# Nanobody design against a YokE-like PH domain protein

The target is a YokE-like PH domain-containing protein from Erysipelothrix, possibly a single domain of it. Its site is mostly loops with some strand residues, and combines exposed hydrophobic side chains with several lysines.

Target sequence: MKLKLDKQYLTELMQTYGTPGVESHAIYAVQQKAFTVTMSPKILILEPNVIVILSLHPFSLKVNSVETYRLDGNTQVIAKRGILFYKLKLKVNGKKVFKANVNKTVMGLNDIQKPGIQALLKY

Starting nanobody: QVQLVESGGGLVQAGGSLRLSCAASGRISSNYVMGWFRRAPGKEREFVATIYWGSPETFYTDSVKGRFTISRDHAKNTVSLQMNSLRPEDTAVYYCAALRYNYFGGSLFEIDYWGQGTRVTVSA

Numbering is sequential along each chain, not an antibody scheme. Initially, the binder's Val33, Phe47, Thr50, Phe59, Leu99 and Phe109 gather around the target's own Phe59. Every swap below is in the binder. All structures and binding outcomes here are computed predictions, not measurements.

## Design 1

Against the target, Gly106→Ala makes for an essentially unchanged binder in the prediction. This CDR3 glycine only grazes target Val106 and Met107, while alanine meets target Lys4, Leu5 and Leu109 and forms a backbone hydrogen bond with Leu5. The added contacts bring no clear gain, so the starting design stays.

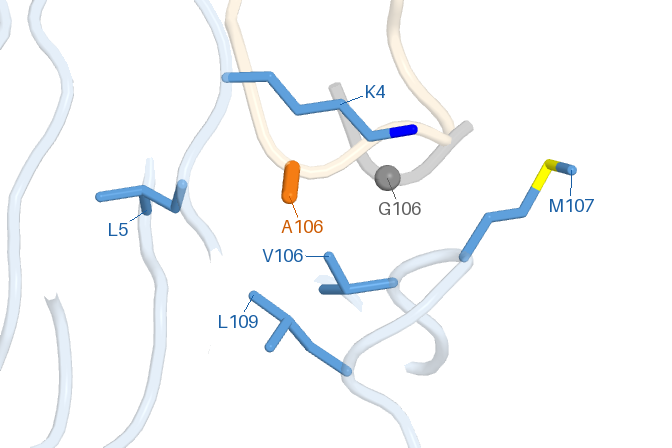
Gly106→Ala, with the old residue gray, the new one orange and target Lys4, Leu5, Val106, Met107 and Leu109 blue. Throughout, dashed lines are the polar contacts of just the one model drawn; some don't hold up in repeat predictions, and the text doesn't count them.

## Design 2

By the model's reckoning, the variant with Phe104→Met and Leu108→Tyr binds more weakly than the start. The original CDR3 residues rest on target Leu84 and Pro41, respectively. The variant cannot be placed reliably, leaving the cause unclear, and both swaps are dropped.

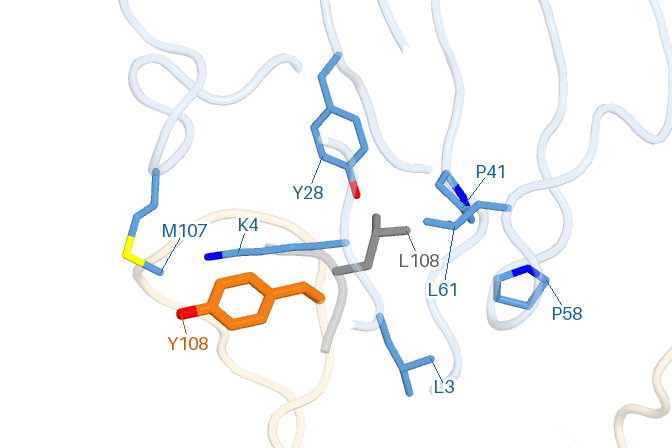
Leu108→Tyr, with target residues including Leu3, Tyr28 and Pro41.

## Design 3

Incorporating Ser55→His and Gly106→Ala is predicted to boost affinity. In CDR2, histidine lies against target Val37, which serine hardly reaches, and alanine again meets target Leu5 and Leu109. Since alanine alone is neutral, the gain probably comes from histidine or from the pairing. Both carry forward.

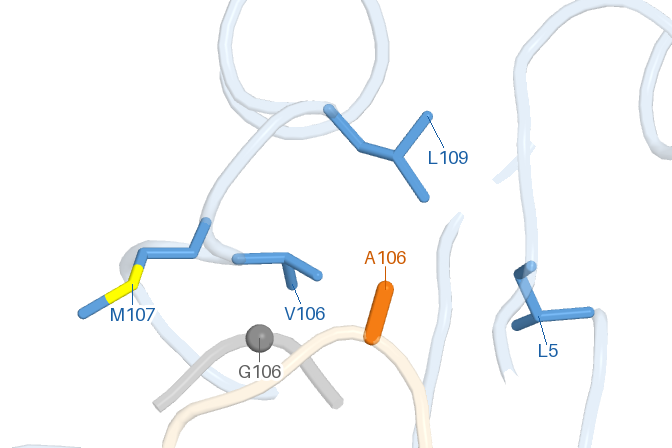
Gly106→Ala, with target Leu5, Val106, Met107 and Leu109.

## Design 4

His55→Ser, Tyr103→Ala and Ala106→Gly together weaken predicted binding. The two reversions give up close contact with target Val37 and the side-chain fit against target Leu5 and Leu109. CDR3 position 103 keeps its backbone hydrogen bond to target Asn103. The reversions may account for the loss by themselves, and design 3 stays.

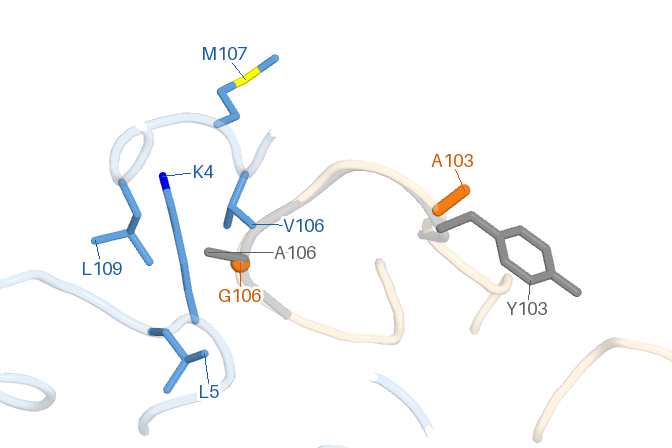
Ala106→Gly and Tyr103→Ala, with target residues including Leu5 and Leu109.

## Design 5

With Tyr101→Phe, the binder's modelled hold on the target loosens. Either ring at this CDR3 position touches target Met39, but binder Tyr52 and Glu57 lose hydrogen bonds to target Thr38 and the Val37 backbone, respectively. Removing the hydroxyl may act indirectly in this background. The swap is not kept.

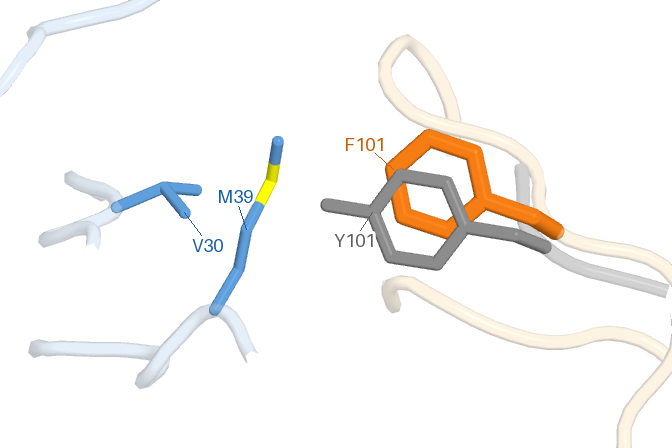
Tyr101→Phe, with target Val30 and Met39.

## Design 6

Asn31→Asp, Tyr101→Phe and Phe109→Trp are predicted to render the binder more potent than the best design so far. In CDR3, Phe109 contacts target Thr38 and Phe59. The larger tryptophan spans target Leu3, Pro58 and Phe59, and its ring NH can supply the new hydrogen bond to the Pro58 backbone.

Binder Phe101 now reaches target Val30, CDR1 Asp31 brushes target Val37, and binder Glu57 gains a salt bridge with target Lys33. Tryptophan is a plausible contributor, but this design does not isolate it. All three swaps carry forward.

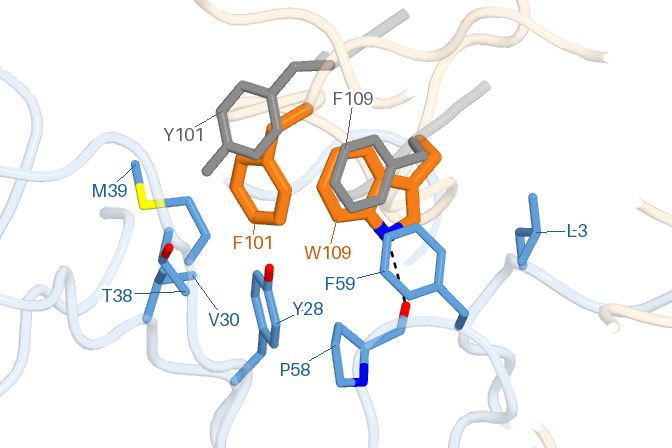
Phe109→Trp and Tyr101→Phe, with target residues including Leu3, Val30, Met39, Pro58 and Phe59.

## Design 7

Trp109→Tyr makes for a far worse predicted binder. Tyrosine still meets target Phe59 but loses target Leu3 and Pro58, including the hydrogen bond. This suggests that tryptophan's shape and donor placement matter beyond simply being aromatic. Trp109 stays.

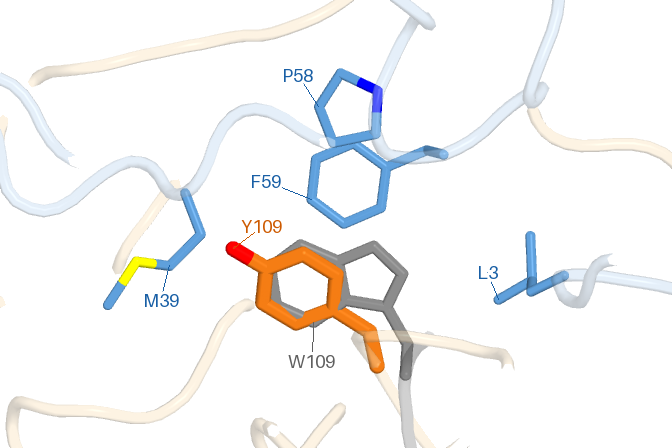
Trp109→Tyr, with target Leu3, Met39, Pro58 and Phe59.

## Design 8

As modelled, the variant with Glu57→Ser and Trp109→Phe is far weaker than the best design so far. It has no dependable binding arrangement. Chemically, serine cannot keep the salt bridge to target Lys33, nor phenylalanine the hydrogen bond to target Pro58, and either loss could matter. Design 6 stays.

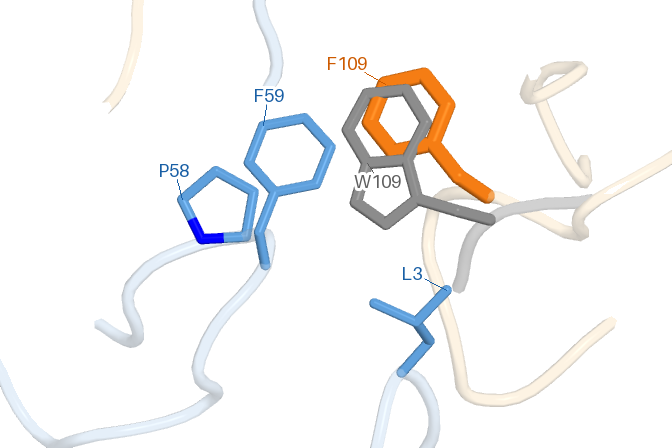
Trp109→Phe, with target Leu3, Pro58 and Phe59.

## Design 9

Incorporating Pro56→Gly raises predicted affinity. Neither residue makes lasting contact with the target, although framework Arg45 now meets target Met1. Glycine may let CDR2 settle more freely, but local contacts do not explain the gain. The swap is kept.

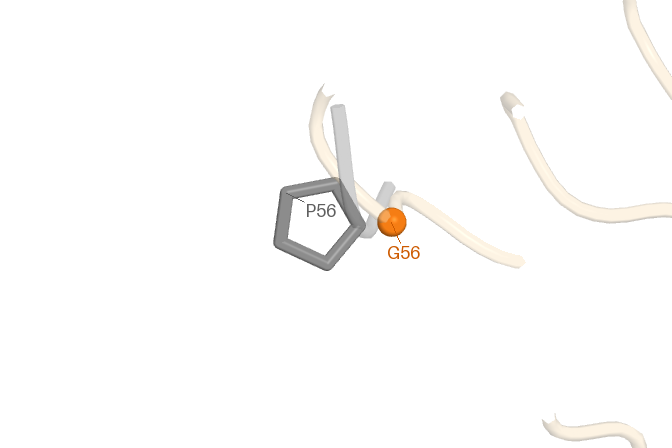
Pro56→Gly, with no target residue close enough to draw.

## Design 10

Tyr103→Met and Phe104→Asp in CDR3 weaken computed binding. Methionine preserves tyrosine's contacts with target Met39 and Asn103. Aspartate keeps the backbone hydrogen bond with target Met107 but loses target Leu84, plausibly because a small charged group suits a leucine poorly. The effects are not separated, and both swaps are dropped.

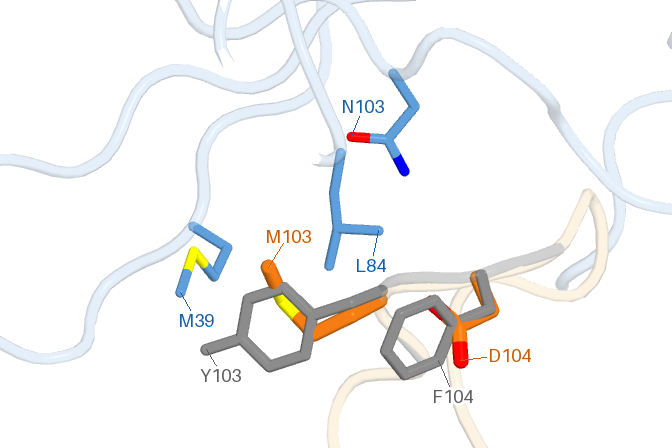
Phe104→Asp and Tyr103→Met, with target Met39, Leu84 and Asn103.

## Design 11

With Gly105→Ser, the binder's predicted hold tightens. This CDR3 glycine only skims target Val106 and Met107, whereas serine sits against Met107, and neighbouring binder Ala106 gains target Gly108. A small side chain seems to improve the fit, despite lost contacts with target Lys4 and Leu61. Ser105 carries forward.

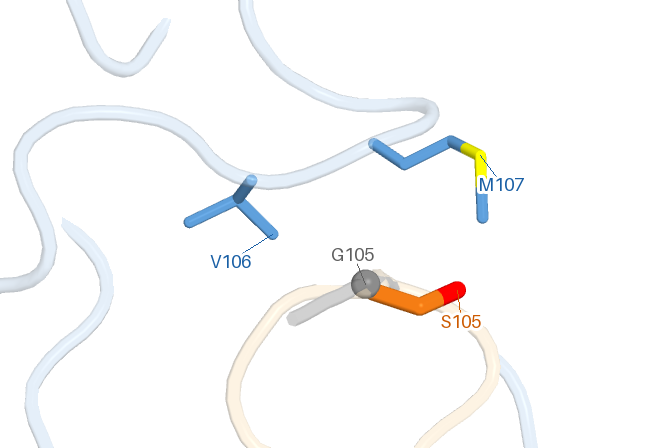
Gly105→Ser, with target Val106 and Met107.

## Design 12

Phe59→Trp, Phe104→Leu and Ser105→Tyr are expected to render the binder far less potent. The CDR2 tryptophan loses target His57. Leucine gives up target Leu84, Asn103 and the backbone hydrogen bond with Met107, while tyrosine adds target Lys4. Redistributing bulk may unsettle both loops, but no single swap can be blamed. Design 11 stays.

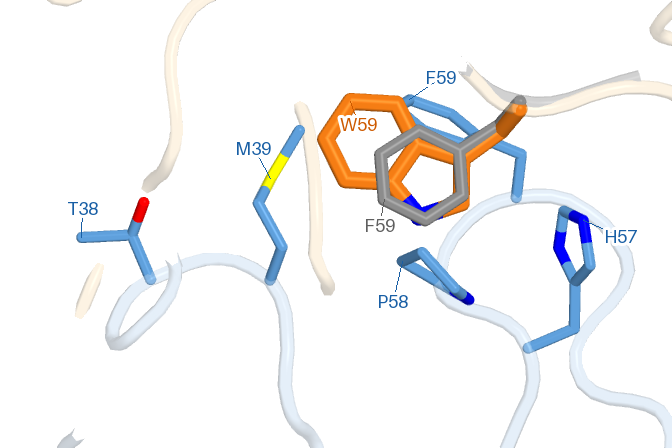
Binder Phe59→Trp, with target residues including His57, Pro58 and Phe59.

## Design 13

His55→Asp, Leu99→Phe and Tyr103→Thr make for a far worse binder in the prediction. Aspartate keeps histidine's hydrogen bond to target Thr38 but loses Thr36. Threonine trades target Met39 for Val30 and adds a hydrogen bond to target Asn103. CDR3 Phe99 still meets target Phe59, but binder Val33 no longer does, possibly through crowding. None is kept.

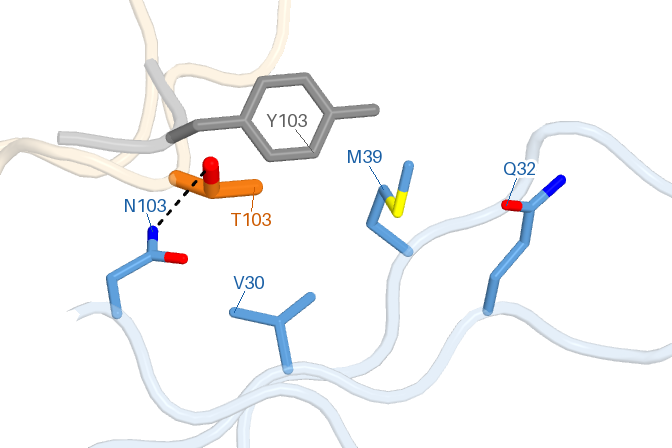
Tyr103→Thr, with target Val30, Gln32, Met39 and Asn103.

## Design 14

By the model's reckoning, the Gly54→Ser variant is stronger than the best design so far. The CDR2 glycine has no persistent target contact, and serine only just reaches target Val37, so contacts offer little explanation. The swap is kept.

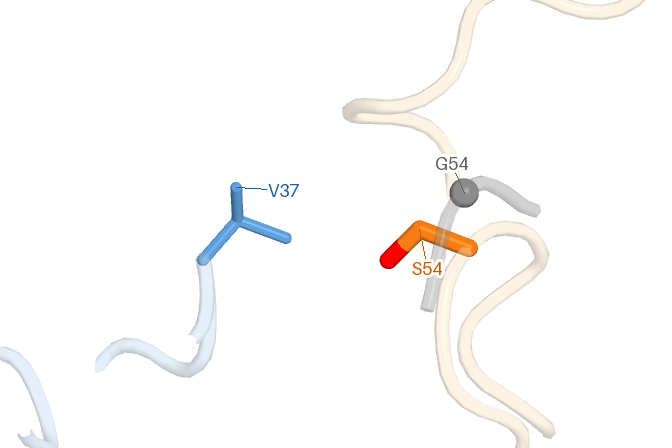
Gly54→Ser, with target Val37.

## Design 15

Incorporating Tyr52→Asn, Phe101→Asp and Ala106→Phe sharply reduces predicted affinity. The first two remove rings that cover target Val37 and Thr38, and target Val30 and Met39, respectively. The third adds bulk where the binder backbone bonds to target Leu5 and Met107. Lost hydrophobic contact and crowding are both possible, but no trustworthy complex emerges. All are dropped.

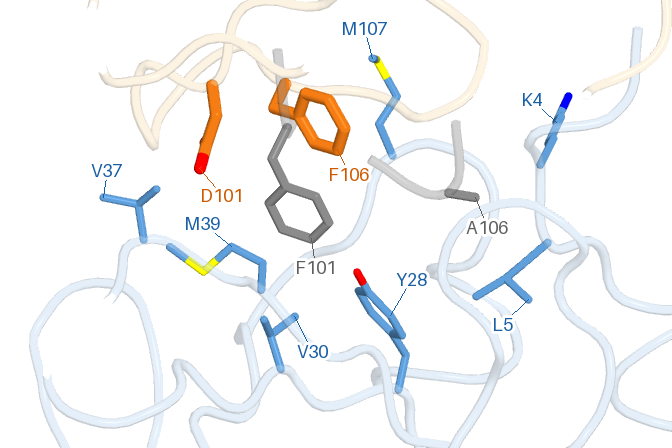
Ala106→Phe and Phe101→Asp laid onto the earlier design's pose, with target residues including Leu5, Val30, Met39 and Met107.

## Design 16

Leu99→Asp and Phe104→Leu greatly weaken predicted binding. Aspartate puts a charge where leucine meets target Phe59, and the other swap removes the ring lying against target Leu84 and Asn103. Either could hurt, but the variant's placement is too uncertain to tell. Neither is kept.

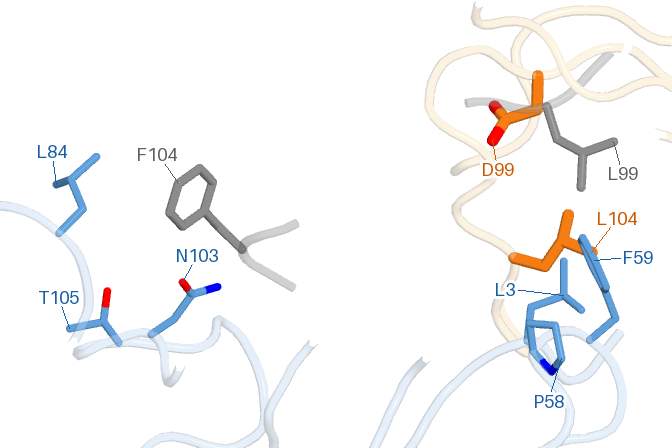
Phe104→Leu and Leu99→Asp laid onto the earlier design's pose, with target residues including Phe59, Leu84 and Asn103.

## The resulting nanobody

Design 14 is the overall best, with a confidently modelled interface and far better predicted binding than the start. It carries Asn31→Asp, Gly54→Ser, Ser55→His, Pro56→Gly, Tyr101→Phe, Gly105→Ser, Gly106→Ala and Phe109→Trp.

Final sequence: QVQLVESGGGLVQAGGSLRLSCAASGRISSDYVMGWFRRAPGKEREFVATIYWSHGETFYTDSVKGRFTISRDHAKNTVSLQMNSLRPEDTAVYYCAALRFNYFSASLWEIDYWGQGTRVTVSA

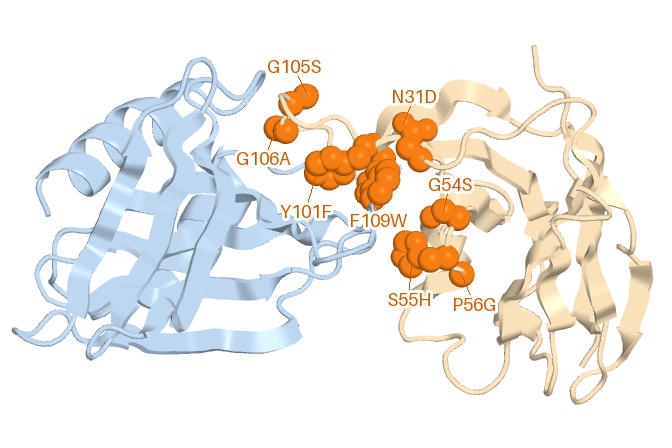
The final complex, with the target pale blue, the binder pale orange and side chains that differ from the start as orange spheres.

## What this target wants

The predictions favor a largely hydrophobic cradle for target Phe59, built from binder Val33, Phe47, Thr50, Phe59, Leu99 and Trp109. Tryptophan, which also bonds to the target Pro58 backbone, is strongly preferred over tyrosine at 109.

Elsewhere in CDR3, they favor rings at 101, 103 and 104 over target Val30, Met39 and Leu84, followed by small Ser105 and Ala106. The backbones of binder Ala106 and Leu108 bond to the target's N-terminal stretch. In CDR2, they favor Ser54 and Gly56, hydrogen bonding from Tyr52 and His55 around target Thr38 and Met39, and acidic Glu57 facing target Lys33. Framework Asp62 likewise pairs with target Lys62.

The predictions disfavor designs with aspartate at binder positions 99, 101 or 104, or much bulkier residues at 59, 99, 105, 106 or 108. These warnings come from combined swaps, so each is tentative.